Designing a minibinder against a Micromonospora hydrolase

The target was an alpha/beta fold hydrolase from Micromonospora.

Target sequence: MNPTVVLVHGAYTDATCWHRVISRLCRSGHRAIVVANPLGDLSGYAAHLSSVLASIDGPIVLAGHSCGGVVATDAATEHDNVKALVYVAAIAPDKGESVPAWRLIPSWFIYSQRDPVIPVEVSRFMADRAGAQESVELPGASHALPAAQPQAVADIILRAATAV

Starting binder sequence: SPNRLTVPYKDERTLERLERKAERAGFRLTGVEKEKNLQYFFQNRRGEIVVLEIDGDKLEVYNASPFEDIVSQ

Co-folded model of the target and the binder:
């Protein structure tokens, strides 16, 4: 069974940022779910995402953009069927020593060298701290990677889906 | 359930019929994109996505599992 890809957008954005990525994922035979943030606050978004994850049968690849990485990381801890986290120009908070090594969810990172929102040094640090399976560092300055670099974003999501 | 269905695309009435069926099933049009082909994106309240892609005389429906019964009728 192909994993379901669950996509989490950043603050003040919506499903449309993922459209070009979704097109590529769907052509590969993966279902895509974009979880909207109805109220704009992060804690409510994480709870809503968790309820959506609970409703999905089978393996999940969970991808977060920007601050959506925080939401995705928080929600993933409660769901054993989340098999991969993909950070797309995203914040990857420290899961720390409180999470046993056998419960760590493998992660993939993609980000831009000149991202004006998240400095590349921060992204490199977060990817290293997370023990990323793969980090893709793109030339250029886009923070809005799903819209600006949809092929590269779709490719790393699909590689994560294949690995799990 | 198949993630992909292909139907003949005759004219805009085919698309209008599918749009109406999608709306009855709880999906709303969220956007239209054109890269190579024209693509229509539909999303329901659960966040599920269905894409309609017009490719010449064909209309491709991706992620069609909840949409399949609607399209095939």
């Amino acid at each position: 069974m192909n994993p379901t890809v669950v996509l989490v957008h950043g603050a003040y954005t919506d499903a449309t940022c993922w459209h070009r990525v979704i097109s590529r994922l769907c052509r590969s035979g993966h279902r895509a779910i974009v979880v909207a943030n109805p109220l704009g606050d992060l804690s409510g978004y994480a709870a809503h995402l968790s309820s959506v994850l609970a409703s999905i049968d089978g393996p999940i690849v969970l991808a977060g953009h920007s601050c959506g990485g925080v939401v995705a990381t928080d929600a993933a801890t409660e769901h054993d069927n989340v098999k991969a986290l993909v950070y797309v120009a995203a914040i990857a908070p420290d899961k720390g020593e409180s999470v046993p090594a056998w419960r760590l969810i493998p992660s993939w990172f993609i980000y831009s060298q000149r991202d004006p929102v998240i400095p590349v040094e921060v992204s490199r640090f977060m990817a290293d701290r997370a023990g990323a399976q793969e980090s893709v560092e793109l030339p250029g300055a886009s923070h809005a990677l799903p819209a600006a670099q949809p092929q590269a974003v779709a490719d790393i999501i699909l590689r994560a889906a294949t690995a799990v | 359930s198949p993630n992909r269905l292909t139907v003949p695309y005759k004219d805009e009435r085919t698309l209008e019929r599918l749009e109406r069926k999608a709306e009855r099933a709880g999906f709303r049009l969220t956007g239209v994109e054109k890269e190579k082909n024209l693509q229509y994106f539909f999303q329901n309240r659960r966040g599920e996505i269905v894409v309609l892609e017009i490719d010449g005389d064909k209309l491709e429906v991706y992620n069609a599992s909840p949409f399949e019964d609607i399209v095939s009728q």

Every structure and effect on binding described here was predicted rather than measured, and is at best an informed guess.

The first mutant combined F41K, R46Q and E53Y. In the starting binder, Phe41 on the third strand lay against the target's helical His19, Ile22 and Ser23, loop residue Arg46 grazed target Ile33 and Val52, and Glu53 on the fourth strand formed a salt bridge with target Arg27. The modelled interface deteriorated sharply, with no reliable placement of the binder. Losing an aromatic surface and a charge pair together may explain this.

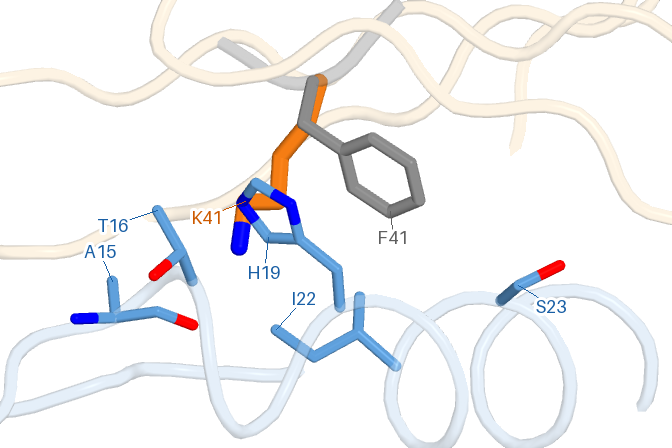
F41K overlaid on the parent pose near target His19, Ile22 and Ser23, with the old side chain gray, the new one orange and target residues blue. Each close-up shows one of several predicted models, with close polar atoms joined by dashes; a bond that most other predictions lack is treated as absent in the text.

Next came F41L, G47E and V51M. Alongside Phe41, these altered the binder's fourth strand, where Gly47 shared a backbone hydrogen bond with target Val34 and Val51 brushed target Ile22 and Cys26. The modelled interface deteriorated. Leu41 packed only against target His19, Met51 reached target Ser23 and Cys26, and Glu47 bonded to target His48 instead of Val34. The new contacts apparently could not make up for the lost ring and strand pairing.

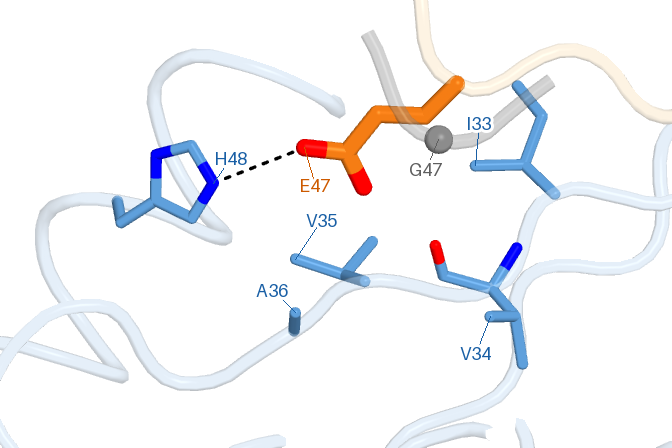
G47E with target Ile33, Val34, Val35 and His48.

Another mutant carried E33L, E48K and I49T. Binder Glu33, on the second strand, touched target His19 and paired with target Arg20. On the fourth strand, Glu48 paired with target Arg31 and touched Ile33, while binder Ile49 contacted target Ile22, Ala32 and Val34, sharing a backbone bond with Ala32. A large deterioration of the modelled interface followed, leaving no trustworthy pose. Removing acids that faced arginines and shrinking a hydrophobic side chain could each have contributed.

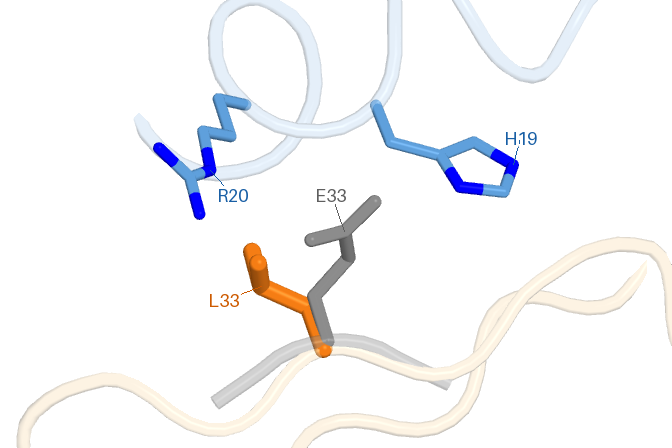
E33L overlaid on the parent pose beside target His19 and Arg20.

E53K and Y62V altered the binder near the end of the target helix. Glu53 paired with target Arg27, and Tyr62, on the binder's fifth strand, covered target Cys26 and Arg27. The modelled interface deteriorated severely, and the binder's position became uncertain. Lysine would be expected to repel that arginine, and valine was probably too short to replace the ring.

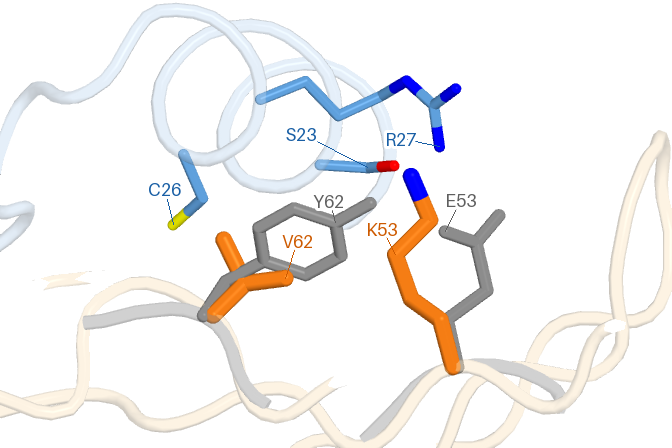
Y62V and E53K overlaid on the parent pose near target Ser23, Cys26 and Arg27.

V7I, Q39D and Q43A came together. Binder Val7 had no lasting target contact, whereas Gln39 and Gln43 on the third strand hydrogen-bonded to target Ser23 and the target Val34 backbone, respectively. The modelled interface held about level, and the parent sequence was retained. Asp39 formed a salt bridge with target Arg27, while Ile7 and Ala43 found no regular partner. The new charge pair may have offset the lost hydrogen bonds.

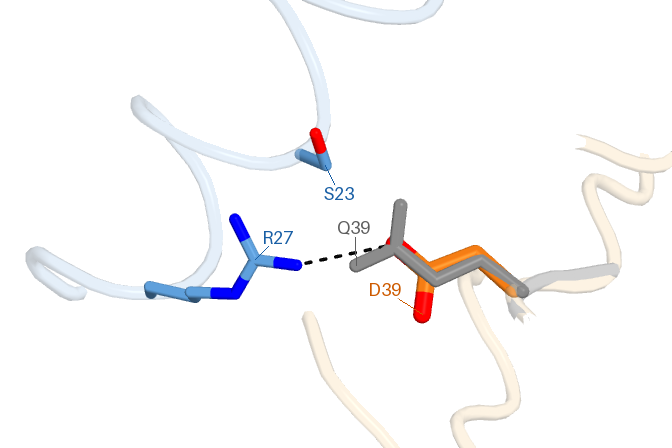
Q39D with target Ser23 and Arg27.

The changes E33A, Q39V and E53D replaced the binder's polar partners for target Arg20, Ser23 and Arg27, respectively. Here the modelled interface deteriorated greatly, and no dependable complex emerged. Alanine and valine cannot form side-chain hydrogen bonds, and aspartate keeps the charge with less reach, so contacts may have weakened all along the helix.

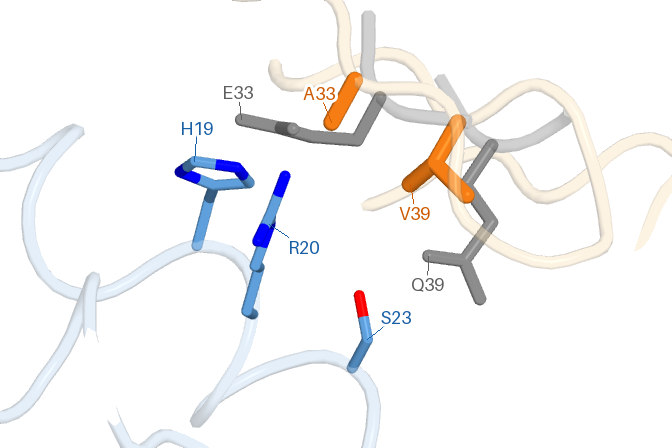
E33A and Q39V with target His19, Arg20 and Ser23.

A further mutant joined E35K, F41K and I49Y. Binder Glu35 reached from a loop to pair with target Arg20 and Arg24, while binder Phe41 and Ile49 both rested on target Ile22 and nearby residues. The deterioration of the modelled interface was large, with no settled pose to inspect. Plausibly the lysines were repelled by the arginine-rich helix, and tyrosine may have crowded the paired strands.

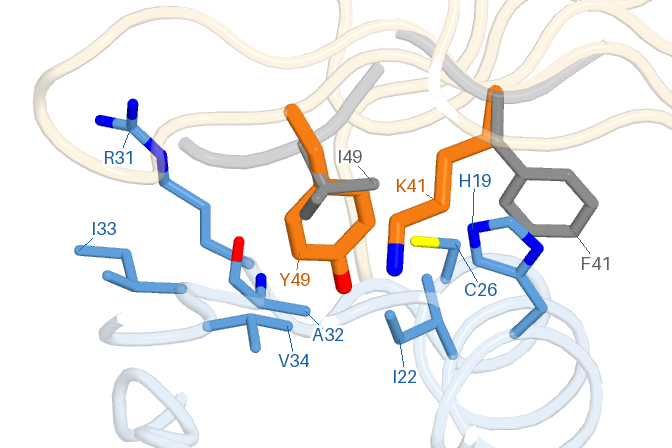
I49Y and F41K overlaid on the parent pose near target His19, Ile22, Ala32 and Val34.

T30V, E33K and Y62F followed. Binder Thr30, on the second strand, hydrogen-bonded to target His19, Glu33 paired with target Arg20, and Tyr62 lay over target Cys26 and Arg27. The modelled interface deteriorated steeply, and the binder could not be placed with confidence. Reversing the charge opposite Arg20 was the likeliest cause, although the other changes each removed a hydroxyl and could not be cleared.

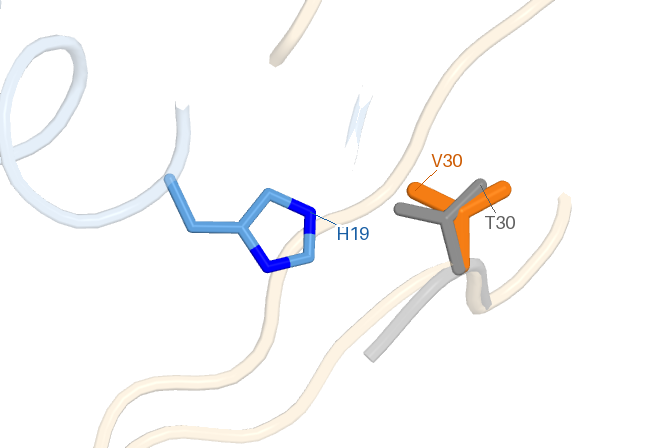
T30V overlaid on the parent pose beside target His19.

The next mutant paired K36E with E48D. Lys36, in a binder loop, had no consistent target contact, and Glu48 engaged target Arg31 and Ile33. The modelled interface improved, and this became the parent sequence. Glu36 still had no partner, and Asp48 only skimmed target Ala32 and Ile33, but binder Arg46 now lay against target Val52 and bonded to the backbone of target Ser55. The shorter acid may have let that loop settle, and the added negative charge may have suited the basic surface.

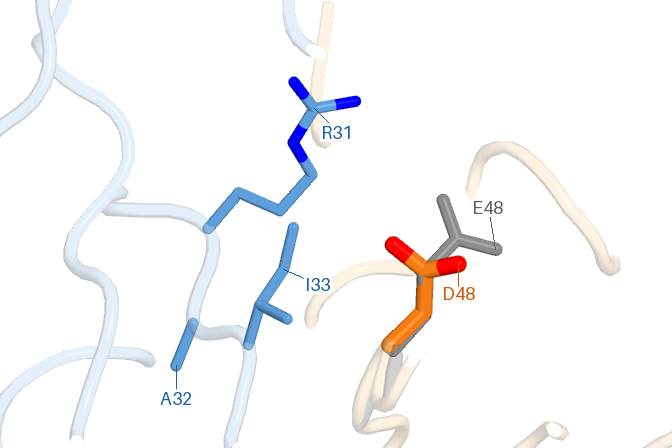
E48D with target Arg31, Ala32 and Ile33.

E33A and R46Q were made in this new parent. They replaced the binder acid facing target Arg20 and the arginine that touched target Val52 and Ser55 while lying near the like-charged target Arg31. The modelled interface deteriorated drastically, giving no credible pose. Any relief from repulsion was seemingly outweighed by the contacts given up.

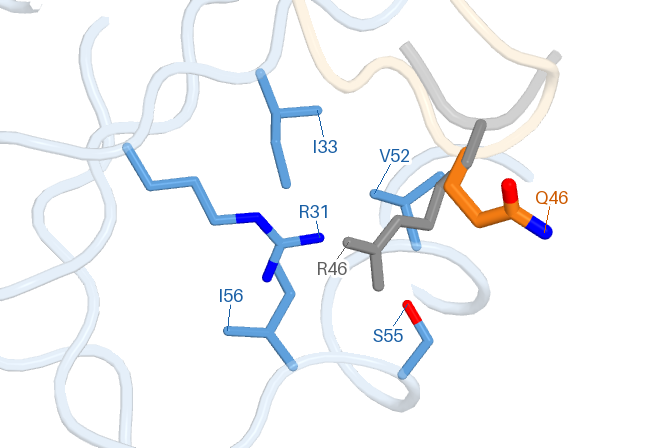
R46Q with target Arg31, Ile33, Val52 and Ser55.

R46L and N63F replaced the same binder arginine and a loop asparagine that lightly touched target Cys26, His30, Arg31 and Ala32. The result was a large deterioration of the modelled interface. Leu46 merely grazed target Arg31 and Ile33, and Phe63 made no persistent contact, although binder Glu35 gained a salt bridge with target Arg20. Leucine lacks arginine's reach and hydrogen-bond donors, which probably cost the hold on target Val52 and Ser55.

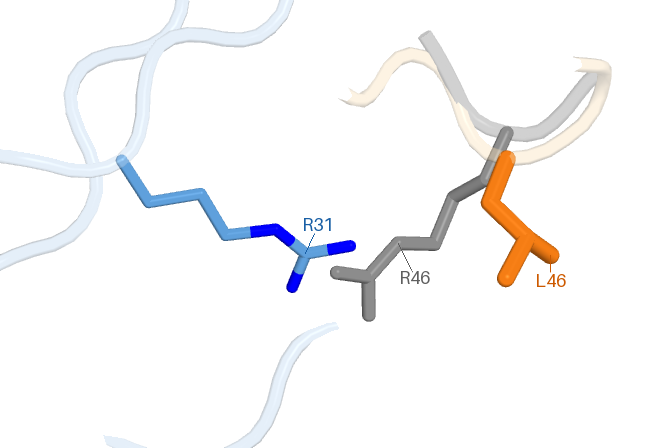
R46L near target Arg31, with the parent binder overlaid on the new pose.

Then came P2N, Q39Y and I49N. Binder Pro2 had no regular partner, Gln39 by now only brushed target Ser23 and Arg27, and Ile49 sat against target Ile22, Ala32 and Val34. With these changes the modelled interface improved, and all were carried forward. Asn2 touched target Gly29, and Tyr39 covered target Ser23 and Arg27, hydrogen-bonding to the latter. Asn49 kept the contact with target Ile22 and the backbone pairing, and added a side-chain bond to the target Ala32 backbone.

Elsewhere, binder Glu36 took over from Glu53 in pairing with target Arg27, and Gln43 lost its bond to target Val34. Fuller coverage of the helix and a polar fit to the strand edge may both have helped, but no change was tested alone.

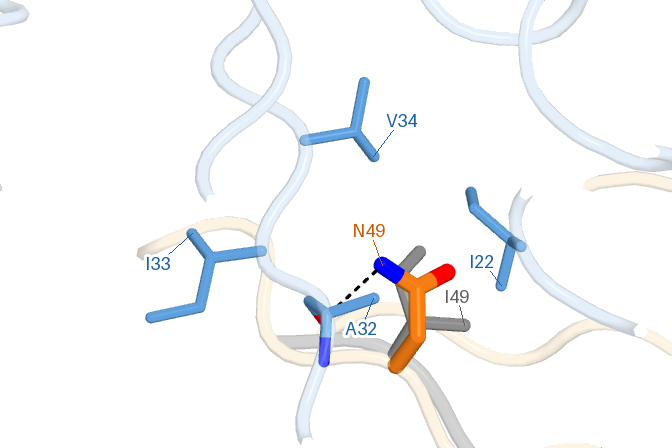
I49N with target Ile22, Ala32, Ile33 and Val34.

R24E and D48E were tried next. The binder's own Arg24, in its first helix, made no sustained target contact, and Asp48 skimmed target Ala32 and Ile33. The modelled interface deteriorated relative to the parent sequence. Glu48 packed against target Ile33, but binder Arg46 lost its contact with target Val52. This mirrored the earlier E48D mutant and suggested that the shorter acid helped position Arg46, though both comparisons included another change.

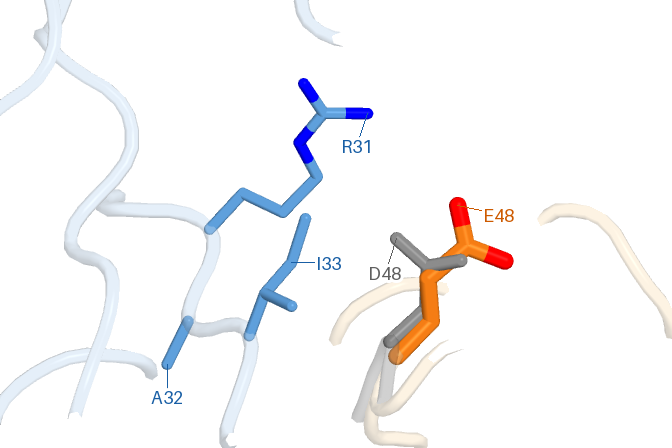
D48E with target Arg31, Ala32 and Ile33.

Another mutant combined N2P, K34D and Q43A. Binder Asn2 touched target Gly29, Lys34 grazed target Arg20, and Gln43 rested on target Val34. Deterioration of the modelled interface followed. Pro2 and Ala43 lost those contacts, Asp34 remained only marginally in touch with target Arg20, and Asn49 lost its side-chain bond to target Ala32. Since Q43A had been tolerated alongside V7I and Q39D, either its cost depended on context or the other changes were responsible.

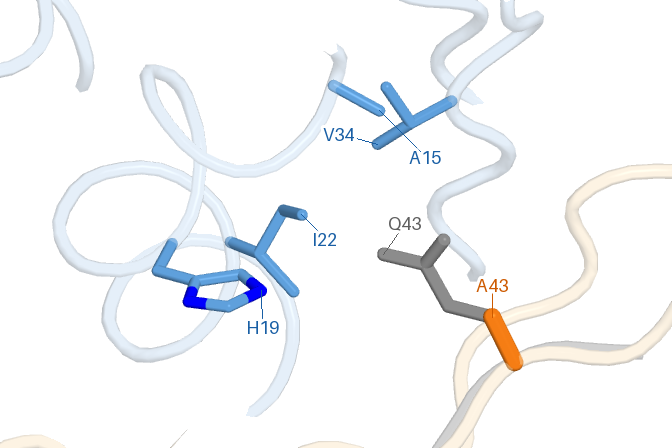
Q43A with target Ala15, His19, Ile22 and Val34.

E19K, L29Y and V71L changed the binder's first helix, second strand and second helix, at positions without stable target contacts. The modelled interface improved, making this mutant the parent sequence. None of the new side chains engaged the target, although binder Glu35 gained a hydrogen bond to target Ser23. The contacts offered little explanation, and any effect was presumably indirect.

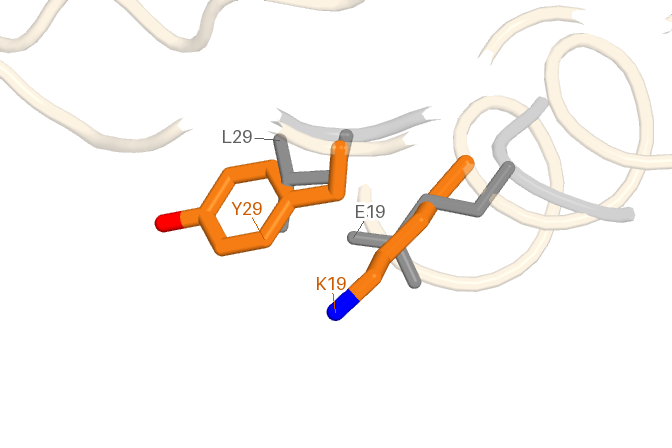
E19K and L29Y, with no target residue close enough to be drawn.

K34L, E35A and F41E were made together. The backbone of binder Lys34 bonded to target Arg20, Glu35 engaged target Arg20, Ser23 and Arg24, and Phe41 covered target His19, Ile22 and Ser23. The modelled interface deteriorated heavily, and no reliable arrangement was found. Alanine could not supply Glu35's polar contacts, and glutamate was probably a poor substitute for the ring, even near a basic helix.

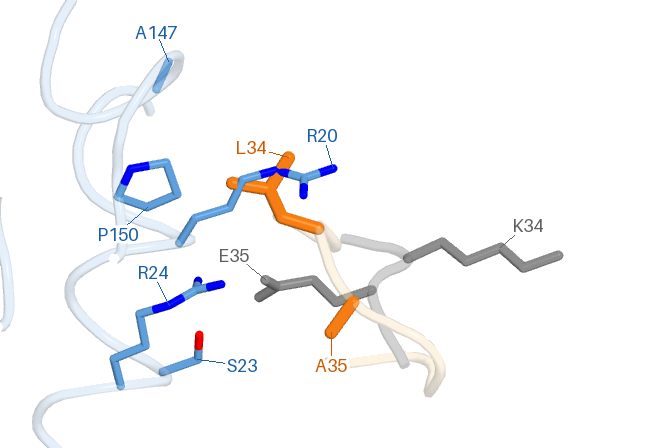
K34L and E35A overlaid on the parent pose near target Arg20, Ser23 and Arg24.

The best design overall carried P2N, E19K, L29Y, K36E, Q39Y, E48D, I49N and V71L. Its modelled interface was greatly improved over the start and was predicted with confidence.

Final binder sequence: SNNRLTVPYKDERTLERLKRKAERAGFRYTGVEKEENLYYFFQNRRGDNVVLEIDGDKLEVYNASPFEDILSQ

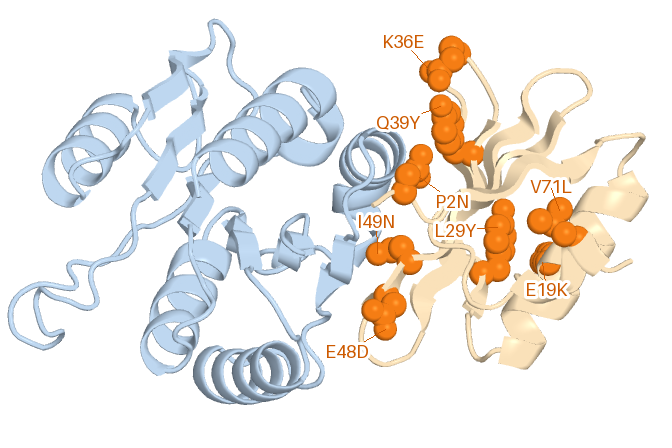
The whole final complex, with the target pale blue, the binder pale orange and side chains that differ from the start as orange spheres.

Taken together, the predictions favored a binder that met the target's arginines with acids. In the final model, binder Glu33 paired with target Arg20, Glu35 with target Arg24, Glu36 and Glu53 with target Arg27, and Asp48 with target Arg31. They also favored aromatic rings along the target helix, with binder Phe41, Tyr39 and Tyr62 covering the stretch from target His19 to Arg27, supported by a hydrogen bond from binder Thr30 to target His19.

At the target's strand edge, the preferred designs kept binder Gly47 paired with target Val34 and placed Asn49 where it could bond to the target Ala32 backbone. They used the shorter acid at binder position 48 and kept the long, hydrogen-bonding Arg46 reaching target Val52 and Ser55. The predictions argued against removing or reversing the helix-facing acids, replacing Phe41 with a smaller or charged residue, adding a side chain at Gly47, or shortening Arg46. Because every mutant combined changes, each of these preferences remained an inference.